User: The site I'm looking at on this ferredoxin sets a mixed problem. Greasy side chains sit right beside charged and polar ones, and stretches of loop backbone offer hydrogen bonds of their own. A binder has to cover the grease without leaving the polar groups unsatisfied. Here are the two chains.
Target, bacterioferritin-associated ferredoxin from Thiothrix: MYVCVCNAVTDKAIQQAVQQGHDSFEAIQGELSVGTCCGRCKPFACELIDQCLEKRSASHACCYAEACA
Starting binder, a 91-residue minibinder: SNNIRMIDTMAYHIARAKSEKTVERLREMARDNIEYLRNSDVSRREGRRLIRILNRAIRRVRRERRVSRRIKRGAIRIARDFIRVVKEIIN

Predicted structure:
């Protein structure tokens, strides 16, 4: 599904970036431009990144909220 | 929830669509997002919240004075398609 309308970023694109080793909102924003236009999708993108990081690690700690704050 | 976030973002852009090109982009994105919604587990309470968000967007489209009736009709149809799917899920 589409998460960022302005830059046409999907949840699959975010998942792929996390699986490729990107582990912060800033890294994924730099890769995909998510949340760089209107900002409306930023909270949604942050939540999806957290979800993807939890799935990648299975035992991993929570998201580093610094970039999402 | 993911559905509330997704619908909030779509409704924001639907309410502010000002060109045929924007409406067509939103329609294409809505096809994918409706499929996601159909595969979601949506409670009656969550569904009512989603419908309220979409109805608010429709009202905002209707109040817009500098957008053609054709563009408004296209935007409203997208919002109504989401509402139809939510109603199917929660019945």
């Amino acid at each position: 599904m589409y998460v960022c309308v302005c830059n046409a970023v999907t949840d699959k694109a975010i998942q792929q970036a996390v699986q490729q080793g990107h582990d912060s909102f800033e890294a994924i924003q730099g890769e995909l431009s998510v949340g760089t236009c209107c900002g409306r999708c930023k909270p949604f993108a942050c939540e999806l990144i957290d979800q993807c990081l939890e799935k990648r690690s299975a035992s991993h700690a929570c998201c580093y909220a610094e970039a999402c704050a | 929830s993911n559905n509330i976030r997704m619908i909030d973002t779509m409704a924001y852009h639907i309410a502010r669509a000002k060109s045929e090109k924007t409406v067509e982009r939103l329609r294409e994105m809505a096809r994918d997002n409706i499929e996601y919604l159909r595969n979601s587990d949506v409670s009656r309470r969550e569904g009512r919240r989603l419908i309220r968000i979409l109805n608010r967007a429709i009202r905002r489209v209707r109040r817009e004075r500098r957008v053609s009736r054709r563009i408004k009709r296209g935007a409203i149809r997208i919002a109504r398609d989401f509402i139809r799917v939510v109603k199917e899920i929660i019945n």
How does the starting design handle that?

Reply: With two helices. On helix 1, binder N2, R5 and M6 pack on the target's F44, N2 also hydrogen-bonds to Q51, and R5 forms a salt bridge with E47. Further along, D8 pairs with R40, Y12 packs on C38 and R40, and H13 packs on V5. On helix 2, the R25 side chain hydrogen-bonds to the target's backbone at V5, while M29, D32, N33 and Y36 cover M1, Y2, V5 and A8. Everything here, structures and outcomes alike, is a computed prediction; none of it was measured in an assay.

User: Start with I4V/R5L on helix 1. I4 touches nothing on the target, while R5 packs on F44 and E47 and holds the salt bridge to E47. Is the effect on predicted affinity positive, negative, or null?

Reply: Positive, and plainly so. L5 gives up the salt bridge but packs on P43, F44 and E47, and binder T9 now packs on C41. V4 still touches nothing. Leucine probably suits the greasy P43 and F44 better than a charged side chain does, though the two substitutions were not separated. This mutant becomes the best design so far.

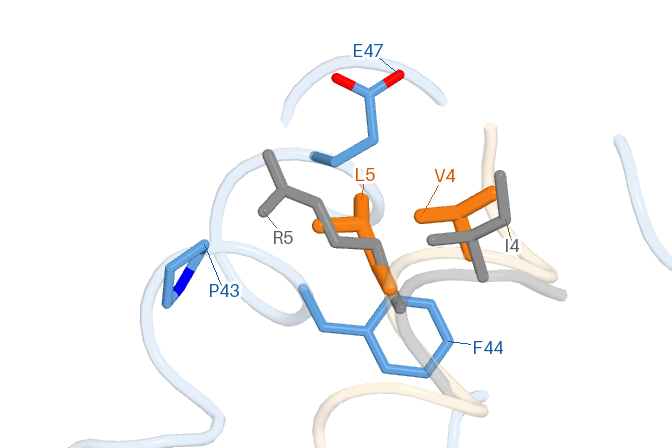
Close-up of R5L and I4V, with old side chains in gray, new ones in orange and target residues P43, F44 and E47 in blue. These views use one predicted model apiece and draw its polar contacts as dashes; some don't hold up in repeat predictions, and the text doesn't count them.

User: Next, R31K/E64D/R66S. R31 is on helix 2 and the other two are in a loop, and none of them contacts the target. What does this do to the modelled strength of the complex?

Reply: Nothing notable. K31, D64 and S66 make no target contacts either, so the interface has little reason to change. The best design so far stays as it was.

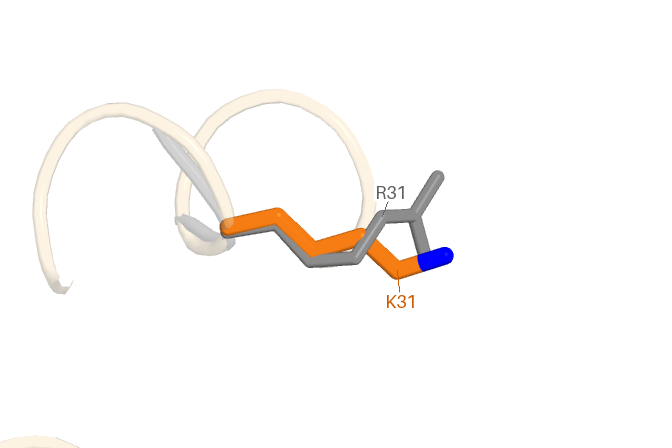
Close-up of R31K, with no target residue near enough to be drawn.

User: Now N2W/M6W/R25F. N2 packs on F44 and hydrogen-bonds to Q51, M6 packs on F44, and the R25 side chain hydrogen-bonds to the backbone of V5 and C6. Before I put it on the order sheet, tell me: is it predicted to hurt binding to the target?

Reply: Yes, binding is predicted to suffer badly. W2 spreads over F44, E47, L48 and Q51, and W6 reaches M1 and F44, but F25 packs only on A8. The hydrogen bonds from N2 and R25 are gone, and L5 and T9 lose contacts with E47 and C41. Added aromatic surface apparently doesn't repay those losses. The mutant is dropped.

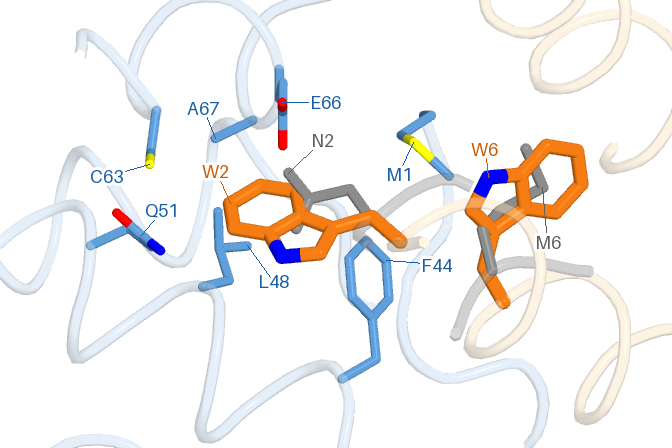
Close-up of N2W and M6W near target residues M1, F44, L48 and Q51.

User: What about D8E/M10Y? D8 forms the salt bridge with R40, and M10 only grazes V5. Would this be a step backward for the binder, as predicted?

Reply: Yes, predicted binding worsens. Y10 does pack on V5, but E8 has no steady contact with the target. Glutamate keeps the negative charge and adds length, so the likely problem is that the acid no longer meets R40. D8 and M10 stay.

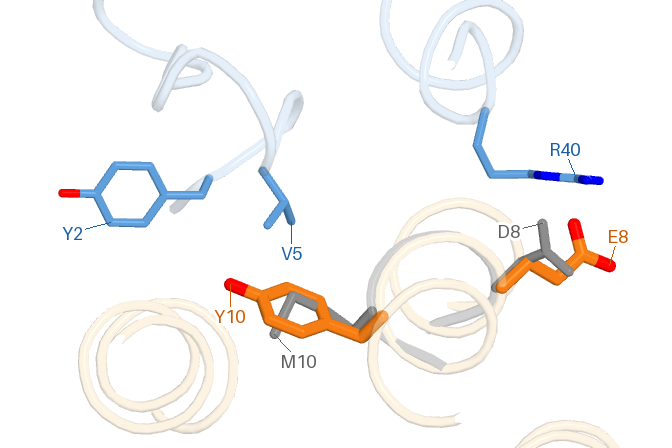
Close-up of M10Y and D8E near target residues Y2, V5 and R40.

User: Then L5E/Y12L. L5 packs on P43, F44 and E47; Y12 packs on C38 and R40. Does this variant enhance the predicted binding to the target?

Reply: No, it reduces it, by a large margin. E5 keeps only F44, L12 keeps only R40, and T9 loses C41, while M6 gains M1. An acid at position 5 is a poor match for a greasy patch bordered by the acidic E47. How much Y12L adds to the damage can't be told from this pair.

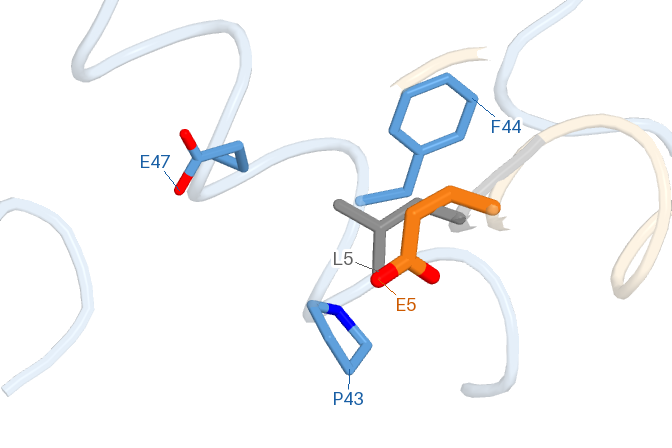
Close-up of L5E near target residues P43, F44 and E47.

User: M6I/Y36L trades M6, which packs on F44, and Y36, which packs on M1 from helix 2. What's the predicted binding outcome?

Reply: A large reduction. The model doesn't settle on a trustworthy placement for this complex, so there are no new contacts to interpret. Both replacements are still greasy, so loss of hydrophobic character is not an obvious explanation. The best design so far is unchanged.

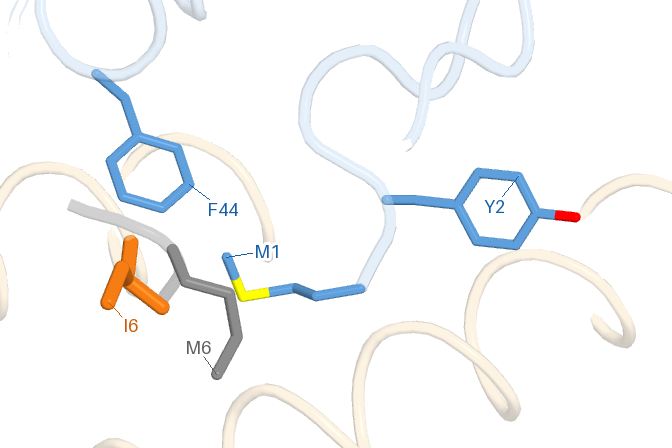
Close-up of M6I near target residues M1, Y2 and F44.

User: Consider L5T/H13T/Y36H. L5 covers P43, F44 and E47, H13 packs on V5 and C38, and Y36 packs on M1. Is the effect on predicted affinity positive, negative, or null?

Reply: Negative, and strongly. Again the predicted pose is too uncertain to read contacts from. Threonine is smaller and more polar than leucine, which fits a loss at position 5, but three substitutions changed together and none can be singled out.

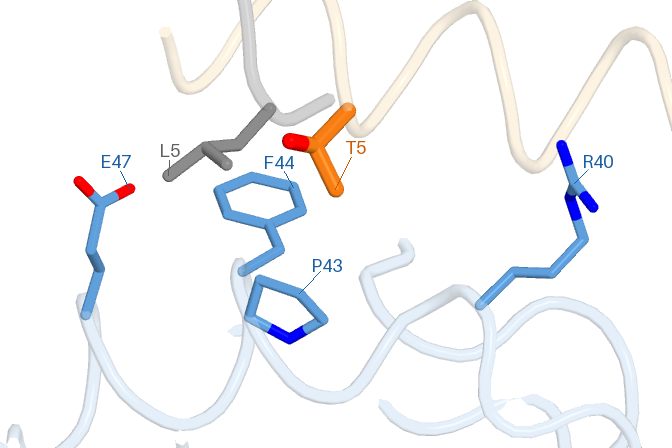
Close-up of L5T near target residues R40, P43, F44 and E47.

User: Y12D/R25A puts an acid where Y12 packs on C38 and R40, and removes the R25 side chain that hydrogen-bonds to the V5 and C6 backbone. What does that do to the computed strength of the complex?

Reply: Weakens it greatly. D12 forms a salt bridge with R40, but D8 loses its own, so the charge pairing is moved rather than added. A25 touches nothing. M6 gains M1 and H13 gains R40, while binder R16 comes close to R40, an unfavorable pairing of like charges. The lost aromatic contact and lost hydrogen bonds both fit the result.

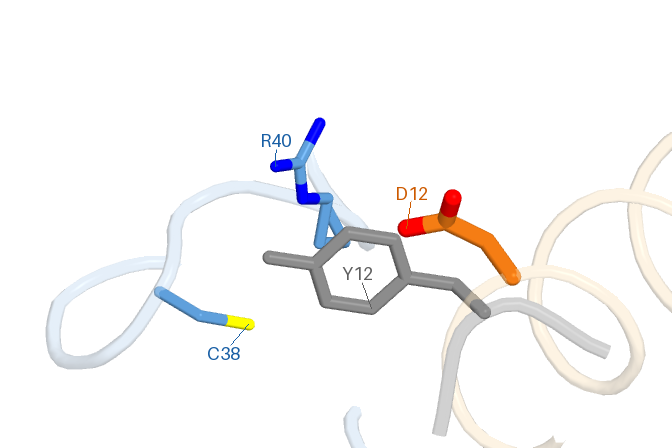
Close-up of Y12D near target residues C38 and R40.

User: R25K/D32S is on helix 2. R25 makes those two backbone hydrogen bonds, and D32 packs on Y2. Before I put it on the order sheet, tell me: is it predicted to hurt binding?

Reply: No, it's predicted to be essentially neutral. K25 keeps the hydrogen bonds to V5 and C6 and also packs on V5; S32 still packs on Y2, and M6 gains M1. Lysine, also positively charged, seems able to do arginine's job here. With no gain, the mutant isn't carried forward.

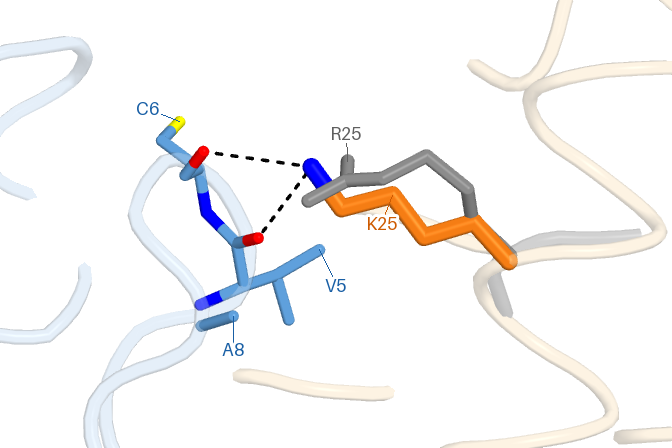
Close-up of R25K near target residues V5, C6 and A8.

User: Try L5F/Y12W/R25L. L5 packs on P43, F44 and E47, Y12 on C38 and R40, and R25 holds the V5 and C6 backbone. Would this be a step backward in the predictions?

Reply: Yes, predicted binding worsens. F5 and W12 keep the same partners as the residues they replace, M6 gains M1, and D32 gains a hydrogen bond to the M1 backbone. L25, however, merely grazes V5. Its greasy side chain can't replace the hydrogen bonds, which is the clearest loss in the trio.

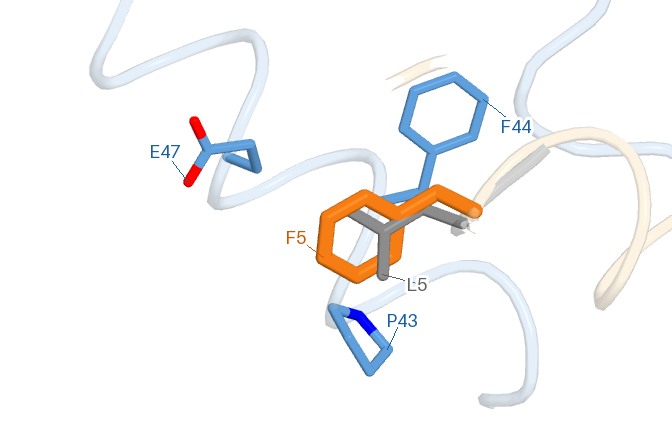
Close-up of L5F near target residues P43, F44 and E47.

User: L26N/D32N, also on helix 2: L26 packs on V5 and D32 on Y2. Does this variant enhance predicted binding to the target?

Reply: No, predicted binding is unaltered. N26 has only a faint contact with V5, while N32 stays on Y2 and adds a hydrogen bond to the M1 backbone. M6 also gains M1. The small losses and gains may cancel. The best design so far still stands.

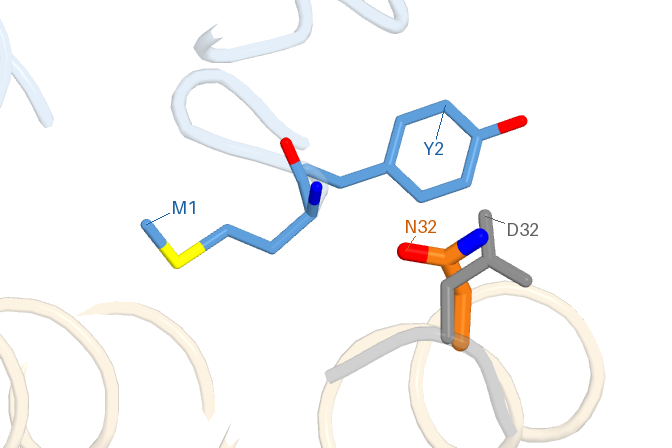
Close-up of D32N near target residues M1 and Y2.

User: T9V/R66S/K87R next. T9 packs on C41; R66 and K87 lie away from the target. What's the predicted binding outcome?

Reply: An improvement, a plain one. V9 packs on C41 and also reaches F44, while S66 and R87 touch nothing. Swapping a hydroxyl for a methyl suits this greasy spot, so T9V is the likeliest source, though K87R was never tested apart from it. All three substitutions are carried forward.

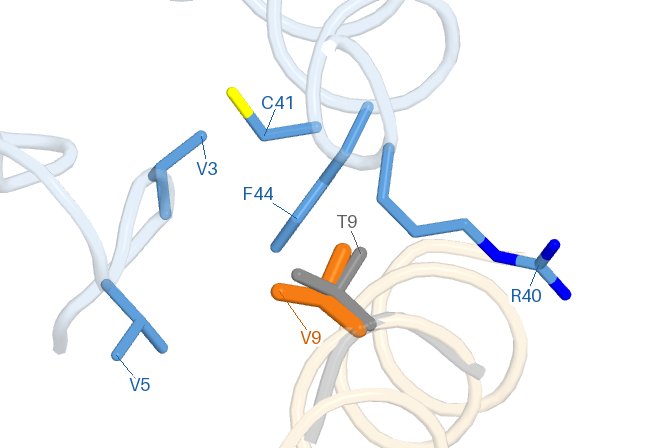
Close-up of T9V near target residues V3, V5, R40, C41 and F44.

User: From there, V9A/D32E. V9 packs on C41 and F44, D32 on Y2. Is the effect on predicted affinity positive, negative, or null?

Reply: Negative, by a wide margin. A9 barely reaches R40 and loses both C41 and F44. E32 still packs on Y2, H13 gains C38, and L26 loses V5. Alanine is probably too small to fill valine's place, although D32E may contribute.

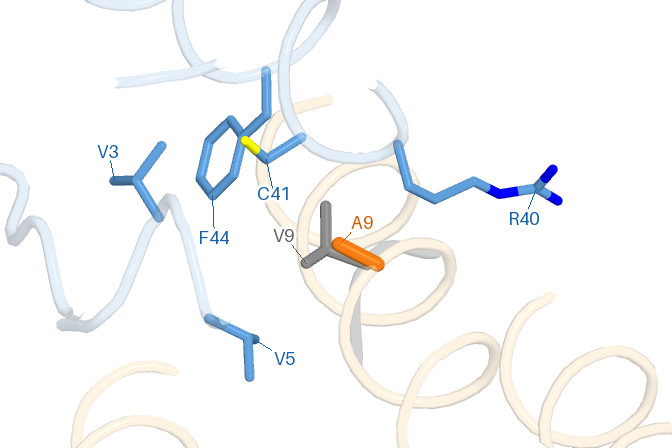
Close-up of V9A near target residues V3, V5, R40, C41 and F44.

User: R25T/L26V/M29G cuts back three helix 2 side chains: R25 on the V5 and C6 backbone, L26 on V5, and M29 across Y2, V5 and A8. What does it do to the modelled strength of the complex?

Reply: Weakens it severely. T25 and V26 only skim V5, G29 hardly meets Y2, and N33 loses M1; M6 gains M1. Glycine has no side chain to cover the grease, and the hydrogen bonds of R25 are gone too. The shares of blame can't be divided.

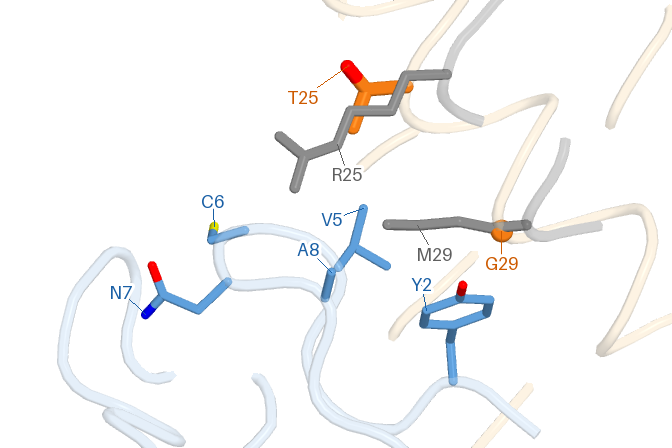
Close-up of R25T and M29G near target residues Y2, V5, C6, N7 and A8.

User: And D8N/H13N/R25M? D8 pairs with R40, H13 packs on V5, and R25 hydrogen-bonds to the V5 and C6 backbone. Before I put it on the order sheet, tell me: is it predicted to hurt binding?

Reply: Yes, predicted binding suffers heavily. N8 has only a weak brush with R40, and M25 with V5; N13 still packs on V5. L5 gains P43 and V9 gains R40, without rescuing the design. Neutral side chains at 8 and 25 can't supply the lost charges, a likely cause.

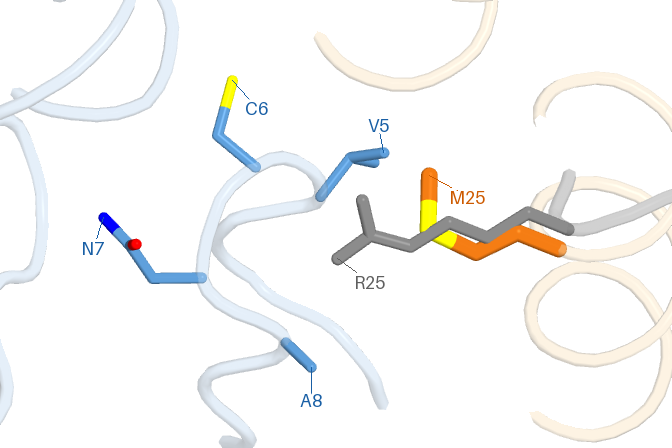
Close-up of R25M near target residues V5, C6, N7 and A8.

User: L26N/I78L pairs L26, which packs on V5, with I78 on helix 4, which touches nothing on the target. Would this be a step backward in predicted binding?

Reply: No, a step forward, and a plain one. Yet N26 barely meets V5, L78 touches nothing, and the only gain is L5 packing on P43. The contacts don't really explain the improvement, and the pair was not split. Both substitutions join the best design so far.

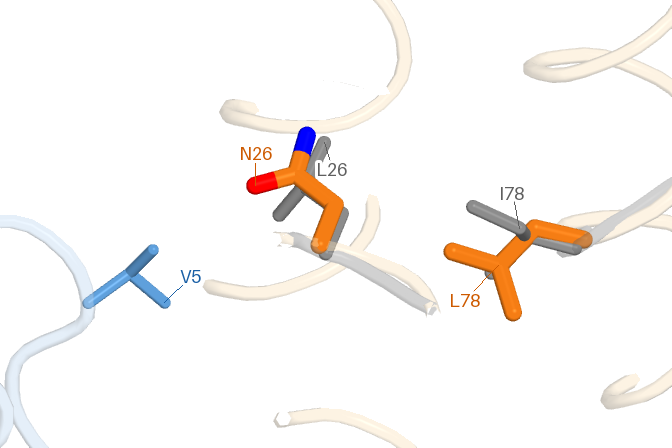
Close-up of L26N and I78L, with target residue V5.

User: Y12W/D32F enlarges two side chains: Y12 on C38 and R40, and D32 on Y2. Does this variant enhance predicted binding?

Reply: No, it reduces it. W12 and F32 keep the old partners, and M6 gains M1, but R25 loses its hydrogen bonds to V5 and C6, and N33 loses M1. The bulkier side chains may disturb their neighbors. The mutant is set aside.

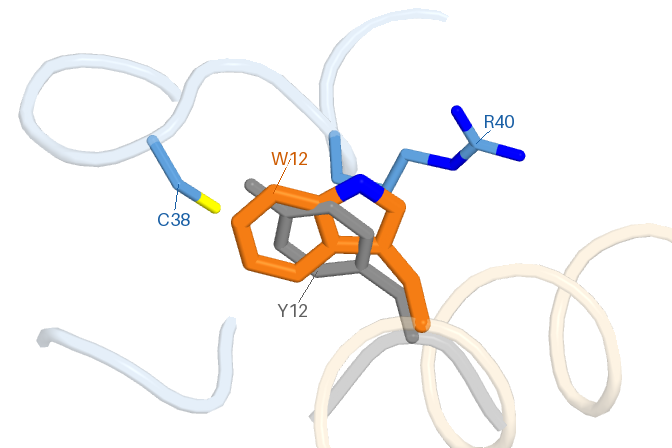
Close-up of Y12W near target residues C38 and R40.

User: V9T/R25V, then. V9 packs on C41 and F44, and R25 holds the V5 and C6 backbone. What's the predicted binding outcome?

Reply: A large reduction. T9 keeps C41 but loses F44, and V25 has no steady contact. A more polar residue at 9 and a greasy one at 25 each look mismatched, but the pair can't be separated.

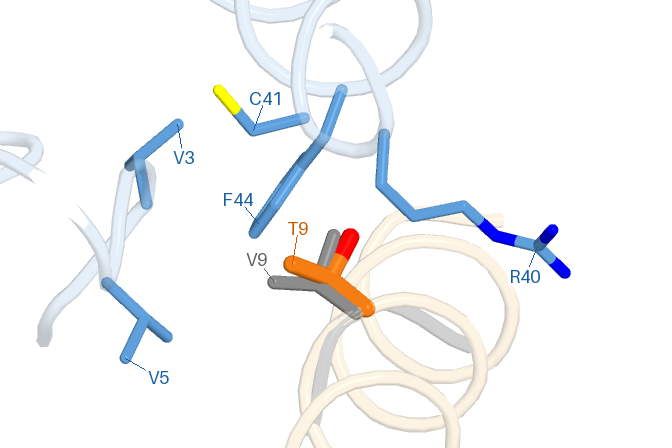
Close-up of V9T near target residues V3, V5, R40, C41 and F44.

User: M10K/R25Q: M10 just grazes V5, and R25 makes the same two hydrogen bonds. Is the effect on predicted affinity positive, negative, or null?

Reply: Negative, and strongly so. K10 makes only faint contact with Y2 and V5, and Q25 makes none. D32 gains M1 while N33 loses it. Glutamine is polar but uncharged and shorter than arginine, so losing the backbone hydrogen bonds is a likely cause. The best design so far remains in place.

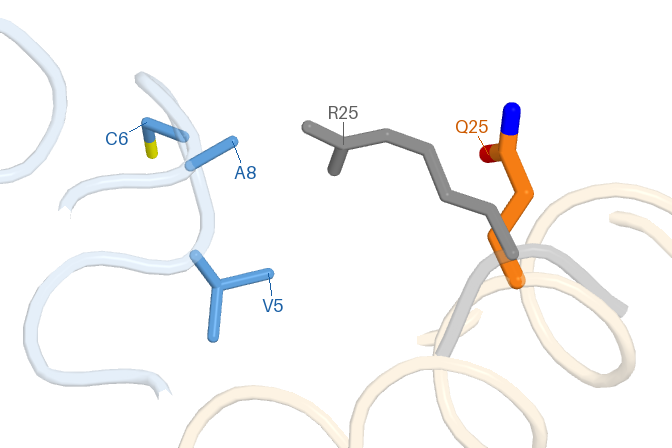
Close-up of R25Q near target residues V5, C6 and A8.

User: So which design comes out on top?

Reply: The one carrying I4V/R5L/T9V/L26N/R66S/I78L/K87R. It is predicted to bind far better than the starting design, with a confidently modelled interface.
Final binder: SNNVLMIDVMAYHIARAKSEKTVERNREMARDNIEYLRNSDVSRREGRRLIRILNRAIRRVRRERSVSRRIKRGAIRLARDFIRVVREIIN

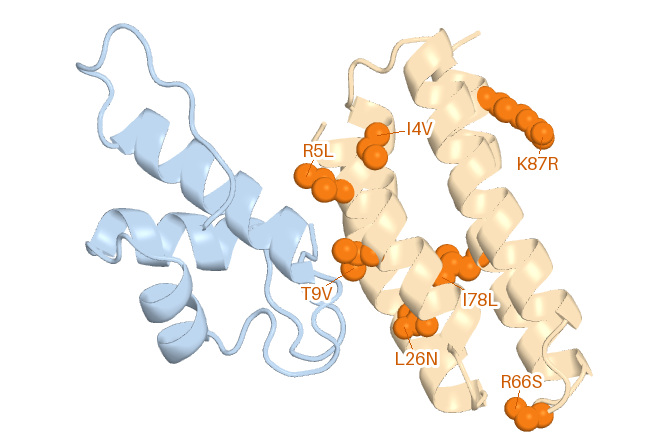
The whole final complex, target in pale blue and binder in pale orange, with side chains that differ from the start shown as orange spheres.

User: What does this target want from a binder, then?

Reply: The predictions favor grease where the target is greasy and charge where it offers a partner. At binder position 5, leucine suits P43 and F44; mutants with glutamate or threonine there fall far behind, and phenylalanine came in a losing trio. At 9, valine suits C41 and F44, while alanine and threonine appear only in much weaker mutants.

Position 25 wants a positive side chain that can hydrogen-bond to the V5 and C6 backbone. Lysine holds level with arginine, and every mutant with a neutral residue there is predicted to be worse, though always with other substitutions. Position 8 favors aspartate for R40, and position 12 favors tyrosine over C38 and R40, again with doubt because neither was changed alone. M6, H13, M29 and Y36 are best kept on similar grounds.

Position 32 is more forgiving: serine and asparagine cost nothing noticeable in their pairs. L26 also seems dispensable for its contact with V5. What to avoid is trading hydrogen bonds or a salt bridge for sheer bulk, as the tryptophan mutants did, or putting an acid or a small polar residue against F44.